Designing a minibinder against the ribonuclease VapC

The site on VapC, a bacterial ribonuclease, posed a problem of mixed chemistry. Leucine, isoleucine and phenylalanine side chains lay along its helices, with basic residues toward one end and acidic residues toward the other. A binder had to cover the greasy middle while accommodating charged edges that are costly to strip of water.

Target sequence: MYLVDTNVISEIRKQGRANKGVLGFFHAATRDDIDLYLSVVTVGELRRGVELIRHRGDEPQATRLEKWLNTVLQEFGQNILPVDEEIGQVWGRLRVPQPEHALDKLIAATALIHDLTVVTRNVDDFAGTGARVLNPFQ

Starting binder, 63 residues: SMERQAAMEARLRAASPEEFEALKREILDEADRLLRSGEMTEDEGAILLLLVQVHYQRKRARQ

Backbone model:
Amino acid sequence: MYLVDTNVISEIRKQGRANKGVLGFFHAATRDDIDLYLSVVTVGELRRGVELIRHRGDEPQATRLEKWLNTVLQEFGQNILPVDEEIGQVWGRLRVPQPEHALDKLIAATALIHDLTVVTRNVDDFAGTGARVLNPFQ
Amino acid sequence: SMERQAAMEARLRAASPEEFEALKREILDEADRLLRSGEMTEDEGAILLLLVQVHYQRKRARQ
Repeated sequence: MYLVDTNVISEIRKQGRANKGVLGFFHAATRDDIDLYLSVVTVGELRRGVELIRHRGDEPQATRLEKWLNTVLQEFGQNILPVDEEIGQVWGRLRVPQPEHALDKLIAATALIHDLTVVTRNVDDFAGTGARVLNPFQ
Repeated sequence: SMERQAAMEARLRAASPEEFEALKREILDEADRLLRSGEMTEDEGAILLLLVQVHYQRKRARQ
């Protein structure tokens, strides 16, 4: 089972050309009926991306991305994982001695509690957390 | 194409359980053809979104 990160989800919104490794990942997951999850942190990062575009004044693009985001969140539904106390405890442990990359460590803590593999382009951002990590990008 | 994607999304929303399984197979076959291609096309993003929609649509229960 997989916890999908922002950069992998963002490939879904590309019109036309998406990374074939990411396509292959979702193809295999759909074929084999493998559960996919999002962290609520990833939801927040995706929303931040929409709001940055809106802040810069491109309301038509912001509206398009918001509709896309709503579709993705609807499809994931109950597979959007919250941060609870157990995840918070693991997160605190992961930030000692190195507190940097706090949001990635929160995603890692979510993956550890739920026994998920993190799917991301940025494998190095999860180094030392103990989470399993997969880069589907080719 | 965006028109083909929109038509497929409408078919998914309206599908009976039997129609859903046929649509899932169709989408998986299209993704397989794109993956076997040596060229980047303009359809990968549309198929990727359809894969995600198919993957989660099974879990909806009607009341």

All structures and effects came from computing and comparing models of the complex, and none was measured.

The starting binder engaged mainly through its second and third helices. On helix 2, Leu28, Ala31 and Leu35 gathered around the target's His27. On helix 3, Leu48, Leu49, Leu51 and Val52 covered the patch around the target's Ile12, Leu23 and Phe26, while His55 through Lys59 reached the target loop bearing Asp33 and Asp35. Each round mutated the parent, meaning the best design up to that point, and mutations were carried forward only when the variant outranked it.

Round 1. L49M was predicted to impair binding. Leu49, on helix 3, had rested against the target's Ile12, whereas the methionine variant could not be placed reliably. Both residues are hydrophobic, so the compact, branched shape of leucine may have suited this spot better than a longer, flexible chain.

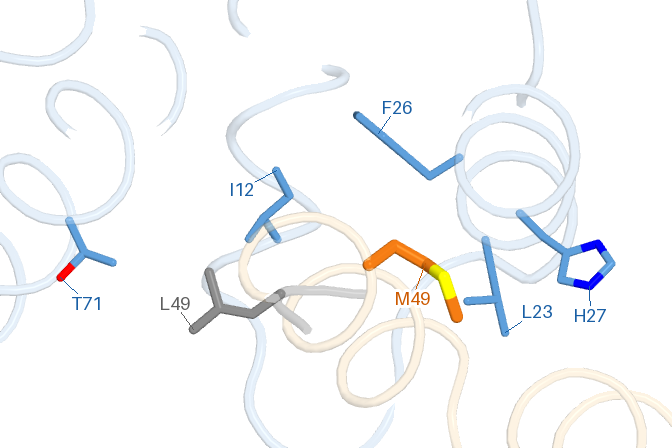
L49M overlaid on the parent's pose, with the old side chain gray, the new one orange, and target residues Ile12, Leu23, Phe26, His27 and Thr71 blue. Throughout, dashed lines are the polar contacts of just the one model drawn; the text goes by what most predictions agree on, which may be fewer bonds.

Round 2. L28G/D32R/L48W was predicted to be deleterious, and no dependable binding mode emerged. Glycine removed a leucine that had lain across the target's His27, Thr30 and Arg31, and arginine reversed a charge that had only grazed His27. Tryptophan put a large ring where Leu48 had fitted among the target's Glu11, Ile12, Leu23 and Phe26. Any of the three could have been responsible.

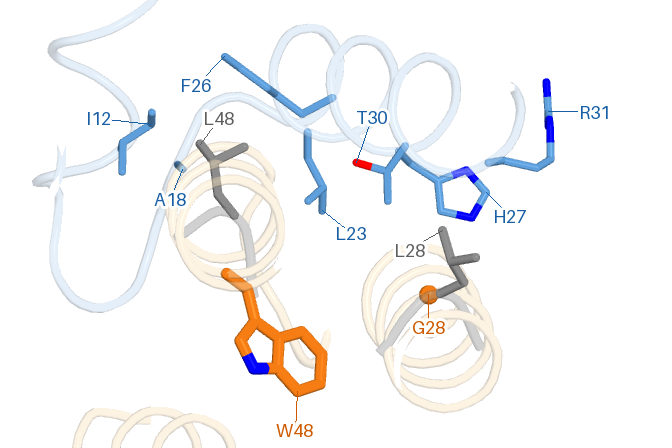
L48W and L28G on the parent's pose, with target residues including Ile12, Leu23, Phe26 and His27.

Round 3. With L28H/E42T/L49I, computed binding went down. In the parent, Leu28 had covered the target's His27, Glu42 had shared a backbone hydrogen bond with its Gly16, and Leu49 had touched its Ile12. The variant's position was uncertain, so the loss could not be traced to any one site.

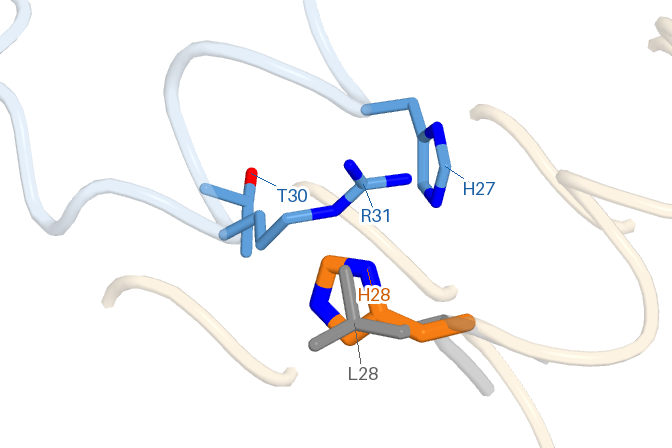
L28H beside the target's His27, Thr30 and Arg31.

Round 4. M40I was predicted to be neutral and was not kept. Met40, in the loop between helices 2 and 3, had leaned on the target's Arg17 and Lys20. The shorter isoleucine reached only Arg17, while the binder's His55 picked up the target's Thr30. Side-chain packing between this position and Lys20 seemed dispensable.

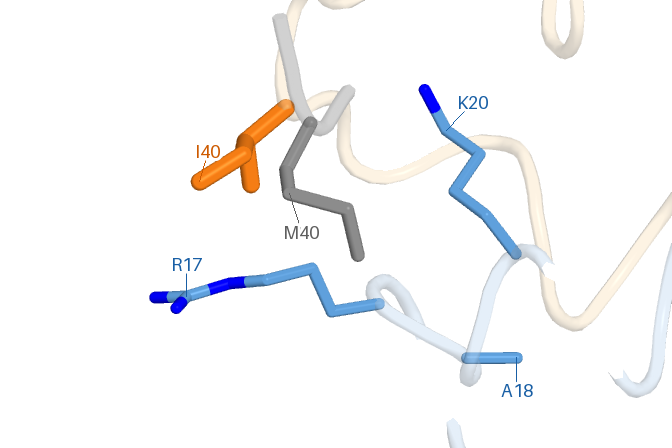
M40I with the target's Arg17, Ala18 and Lys20.

Round 5. L28H/E42W/L51M left computed binding about level, and the parent stayed. His28 reproduced leucine's contacts with the target's His27, Thr30 and Arg31, suggesting that a ring could also fill this place. Trp42 lost the backbone bond to the target's Gly16, and Met51 held on to its Phe26 and His27 but released Thr30. New hydrogen bonds from the binder's Gly38 and Asp43 to the target's Arg17 and Gly16 may have offset the losses.

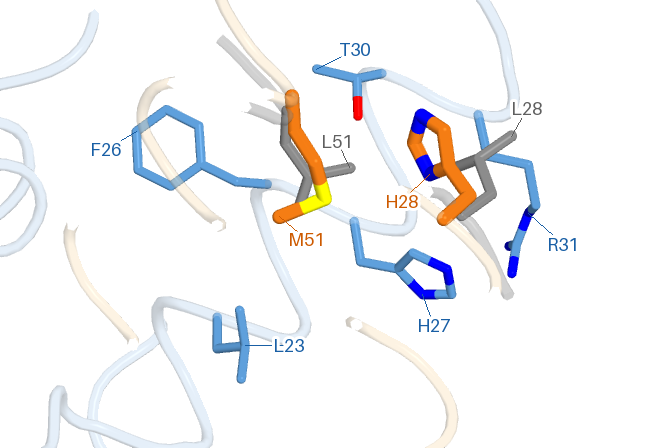
L28H and L51M with the target's Leu23, Phe26, His27, Thr30 and Arg31.

Round 6. G45A made no appreciable difference to predicted binding and was set aside. Gly45, early in helix 3, had formed a backbone hydrogen bond with the target's Gly16. Alanine preserved it and added contact with the target's Lys14 and Gln15. There was apparently room for a methyl group, though little to gain from it.

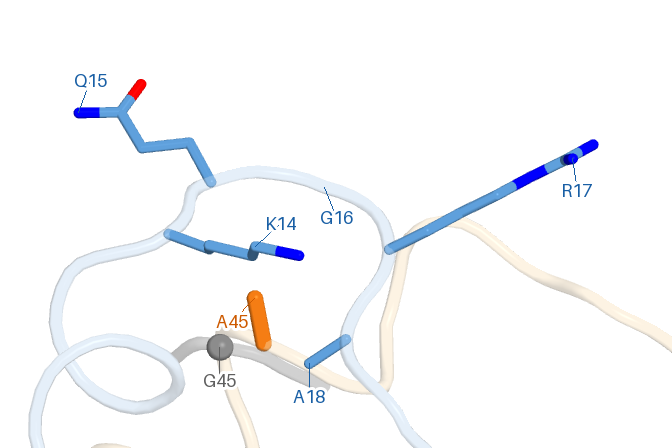
G45A against target residues Lys14 through Ala18.

Round 7. A31S/G45H/Y56V was predicted to destabilize the complex, which no longer had a well-defined arrangement. Serine brought a hydroxyl to where Ala31 had met the target's His27, and histidine added bulk beside its Gly16. Valine could not supply the hydrogen bond from Tyr56 to the backbone of the target's Leu36, and was probably too short to match its packing on Glu75, Phe76 and Asn79. The individual costs could not be separated.

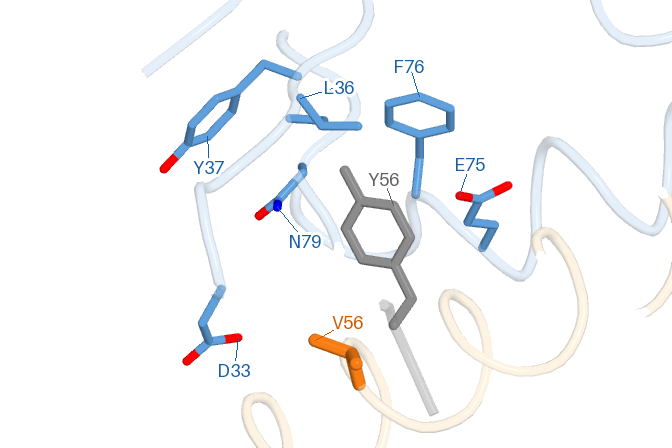
Y56V with target residues including Leu36, Glu75, Phe76 and Asn79.

Round 8. Q57E was predicted to improve binding, and the variant became the parent. Gln57, on helix 3, had only brushed the target's Glu75, and glutamate had no lasting partner. Nearby, the binder's Val52 gained the target's Phe76 and Val54 gained its Thr30, while the binder's Met2, Leu34 and Gly45 lost contacts with Gln15, Leu23 and Gly16, respectively. The benefit may have come indirectly, through the seating of helix 3.

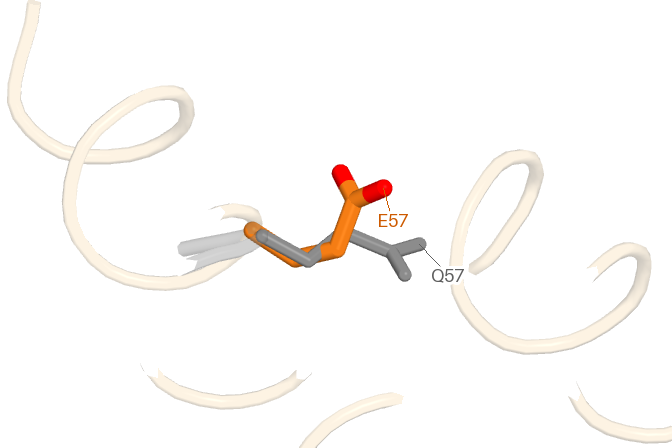
Q57E, with no target residue near enough to be drawn.

Round 9. L28P was predicted to impair binding severely. Leu28 had packed along the target's His27, Thr30 and Arg31 and hydrogen-bonded to His27 through its backbone, but the proline variant found no convincing placement. Proline lacks an amide hydrogen and tends to bend helices, so it probably disturbed helix 2 as well as removing the packing.

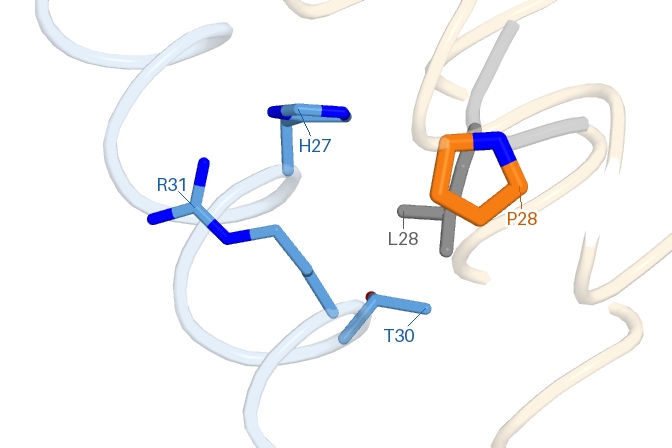
L28P beside the target's His27, Thr30 and Arg31.

Round 10. K24H sent computed binding sharply down. In the parent, Lys24 on helix 2 lay against the target's Thr30 and formed a salt bridge with its Asp33. With histidine, the binder could not be positioned with confidence. Being shorter and mostly uncharged, histidine was presumably a poor substitute in both roles.

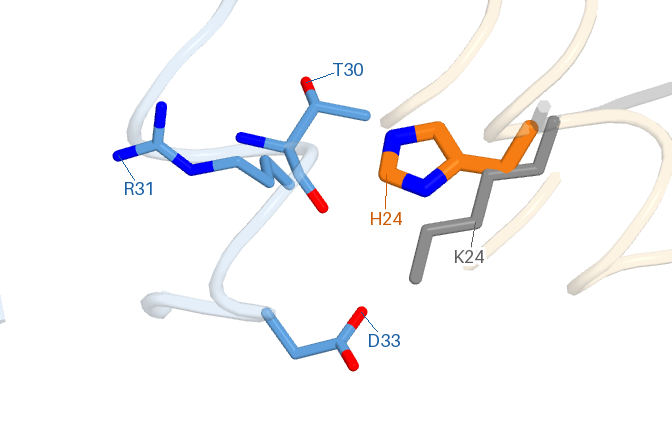
K24H on the parent's pose, with the target's Thr30, Arg31 and Asp33.

Round 11. S16T was predicted to be beneficial and joined Q57E in the parent. Neither serine nor threonine at this binder loop position made sustained contact with VapC. The binder's Val52 gained packing on the target's Ile12, but the contacts did not explain how the mutation led to that.

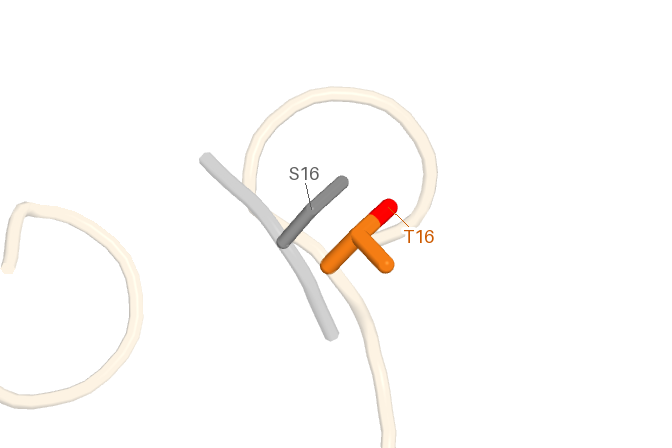
S16T, with no target residue close enough to show.

Round 12. G45H was predicted to be strongly deleterious, leaving the binding mode unresolved. In this parent, Gly45 only skimmed the target's Ile12, Lys14, Gly16 and Ala18. Its value probably lay in letting helix 3 approach that stretch closely, through a gap too narrow for an imidazole ring.

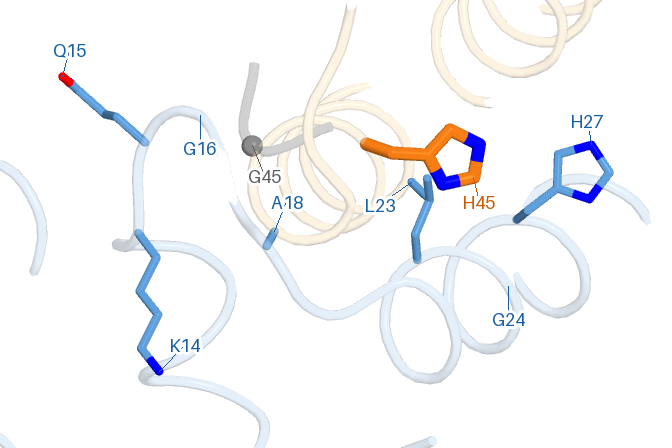
G45H on the parent's pose, with target residues including Lys14, Gln15, Gly16 and Ala18.

Round 13. G45L was predicted to impair binding. Leucine replaced glycine's glancing contacts with packing on the target's Gln15, but the binder's Leu34 and Glu39 lost backbone hydrogen bonds to the target's Lys20, and Glu44 stopped packing on that lysine. New contacts from the binder's Leu35 and Leu48 evidently did not compensate. The extra bulk seemed to be accommodated at the neighbors' expense.

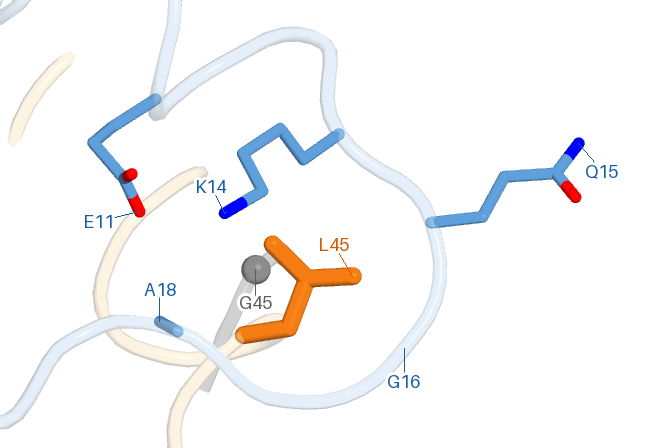
G45L with the target's Glu11, Lys14, Gln15, Gly16 and Ala18.

Round 14. With E44D, computed binding fell. Glu44, near the start of helix 3, had touched the target's Ala18, Lys20 and Leu23 and formed a salt bridge with Lys20. Aspartate kept only Ala18, and a new salt bridge from the binder's Arg60 to the target's Glu75 did not rescue the variant. Since the charge was unchanged, shorter reach or aspartate's weaker preference for helices was the likely cause.

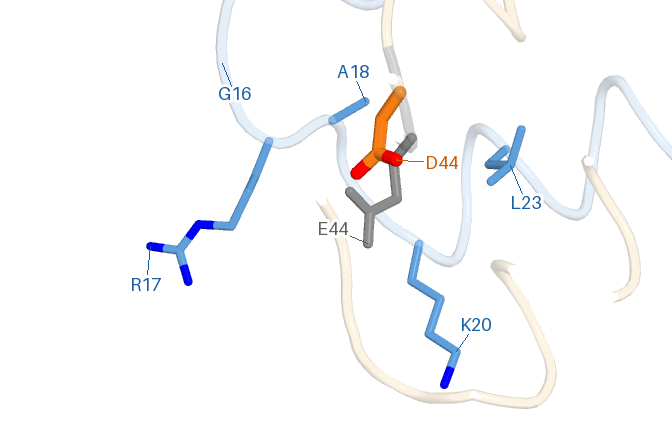
E44D with target residues including Ala18, Lys20 and Leu23.

Round 15. L51N was predicted to destabilize the complex greatly. Leu51 had sat in the middle of the interface, on the target's Phe26, His27 and Thr30, and the variant had no trustworthy fit. A small polar amide would cover that surface poorly and would probably give up water without finding replacement hydrogen bonds.

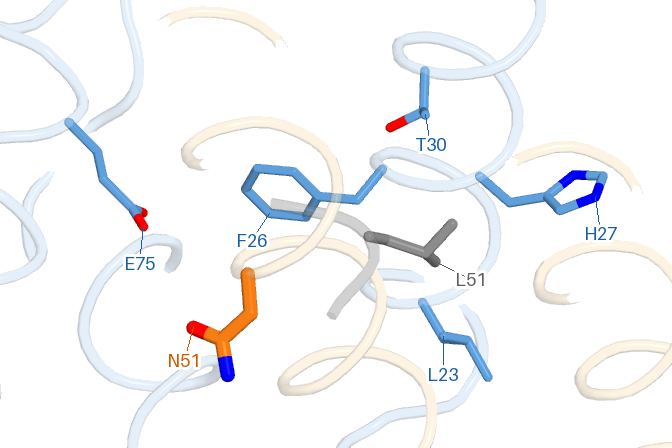
L51N on the parent's pose, with target residues including Phe26, His27 and Thr30.

Round 16. G45Y caused a large drop in computed binding. Where glycine had passed lightly over the target's Lys14, Gly16 and Ala18, tyrosine left the binder without a settled orientation. Taken with alanine, leucine and histidine, this suggested a size limit, with rigid rings the hardest to accommodate.

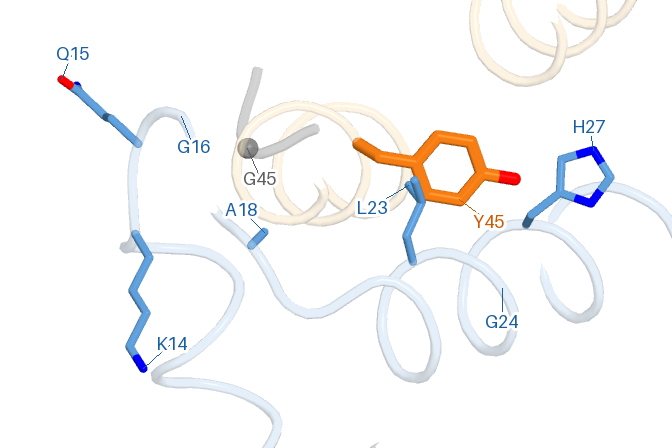
G45Y on the parent's pose, with target residues including Lys14, Gln15, Gly16 and Ala18.

Round 17. E42I/E44Q/L50I was predicted to improve binding greatly, and all three helix 3 mutations entered the parent. Ile42 packed against the target's Gly16 and Arg17, which glutamate had hardly reached. Gln44 gave up the contacts of Glu44, including the salt bridge to the target's Lys20, and position 50 had no persistent contact before or after. The whole binder shifted: its Asp32 and Leu48 met the target's His27, and the backbone of its Met40 bonded to Lys20, while Ala31, Leu34 and Leu35 lost contacts with the target's His27, Lys20 and Gly24, respectively. The new seating may have outweighed the lost salt bridge, but no single mutation could be credited.

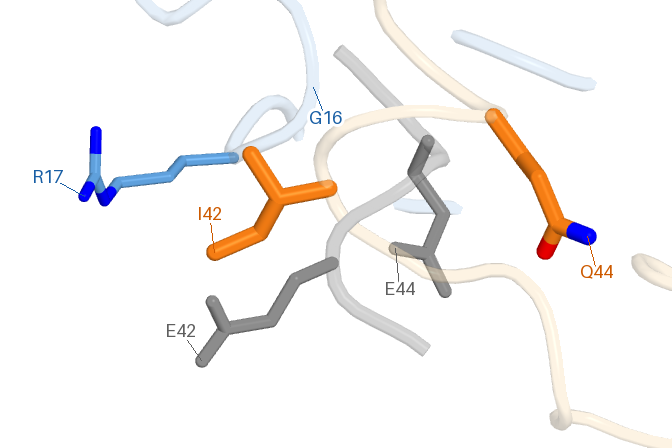
E44Q and E42I, with the old binder laid onto the new pose beside the target's Gly16 and Arg17.

Round 18. L35Y/G45F/Y56M was predicted to be highly deleterious and gave no reliable model of the complex. Leu35 had packed on the target's Lys20, Leu23 and His27, and Gly45 had lain just within reach of its Gly16 and Leu23. Tyr56 had hydrogen-bonded to the target backbone at Ala29 and Ile34, a role methionine has no hydroxyl to fill. Phenylalanine at position 45 fitted the earlier pattern of crowding, though the other mutations may have contributed.

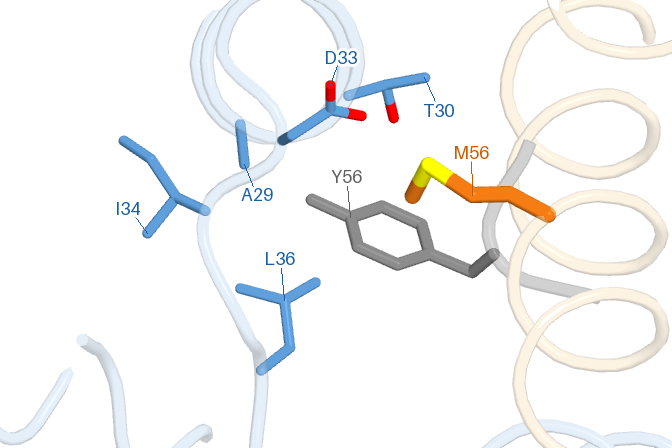
Y56M with the target's Ala29, Thr30, Asp33, Ile34 and Leu36.

Round 19. L28P, made on the newer parent, was again predicted to impair binding severely. Leu28 had retained the target's His27, Thr30 and Arg31 through the shift, and with proline the binder's placement became uncertain. Both seatings appeared to depend on a regular, well-packed helix 2.

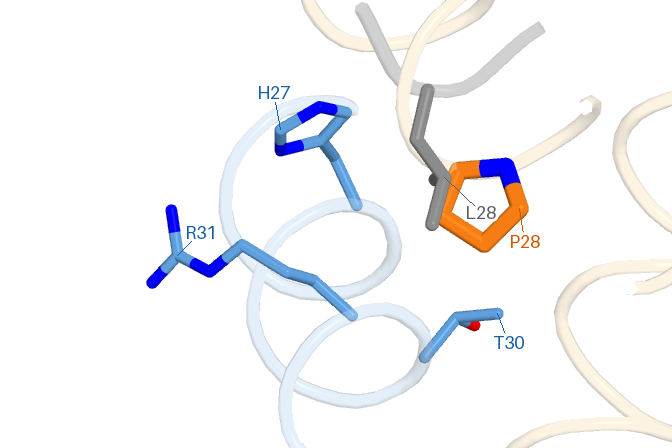
L28P on the parent's pose, with the target's His27, Thr30 and Arg31.

The best design overall came from round 17 and carried S16T/E42I/E44Q/L50I/Q57E. Its interface was modelled with confidence, and its predicted binding was far better than that of the starting design.

Final sequence: SMERQAAMEARLRAATPEEFEALKREILDEADRLLRSGEMTIDQGAILLILVQVHYERKRARQ

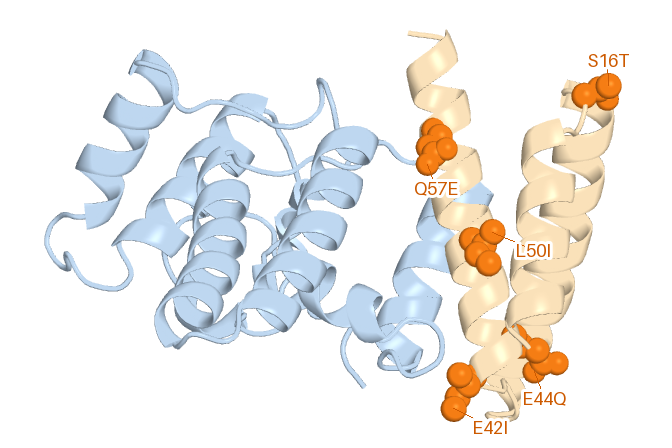
The whole final complex, with the target pale blue, the binder pale orange, and side chains that differ from the start as orange spheres.

For this face of VapC, the predictions favored two intact helices presenting medium-sized aliphatic side chains. Leu28 and Leu35 followed the target helix from Lys20 to Arg31, while Leu48, Leu49, Leu51 and Val52 covered the target's Ile12, Leu23, Phe26, His27 and Thr30. Beside the target's Gly16 loop, the models preferred glycine or alanine at binder position 45, and the best combination packed Ile42 against that loop. Glutamate did better than aspartate at position 44 in the earlier seating, but the shifted interface managed without its salt bridge.

At the acidic edge, the favored design used long polar side chains. His55 and Lys59 engaged the target's Asp33, with Lys59 also reaching Asp35, Gln53 and Arg60 bonded to its Glu75, Tyr56 bonded to its backbone, and Lys24 lay on its Thr30. Thr16 and Glu57 were favored without an attractive contact of their own, even though Glu57 ended up near the like charge of the target's Glu75. The predictions argued against proline at binder position 28, histidine at 24, methionine at 49, a small polar residue such as asparagine at 51, and bulky side chains, especially rings, at 45.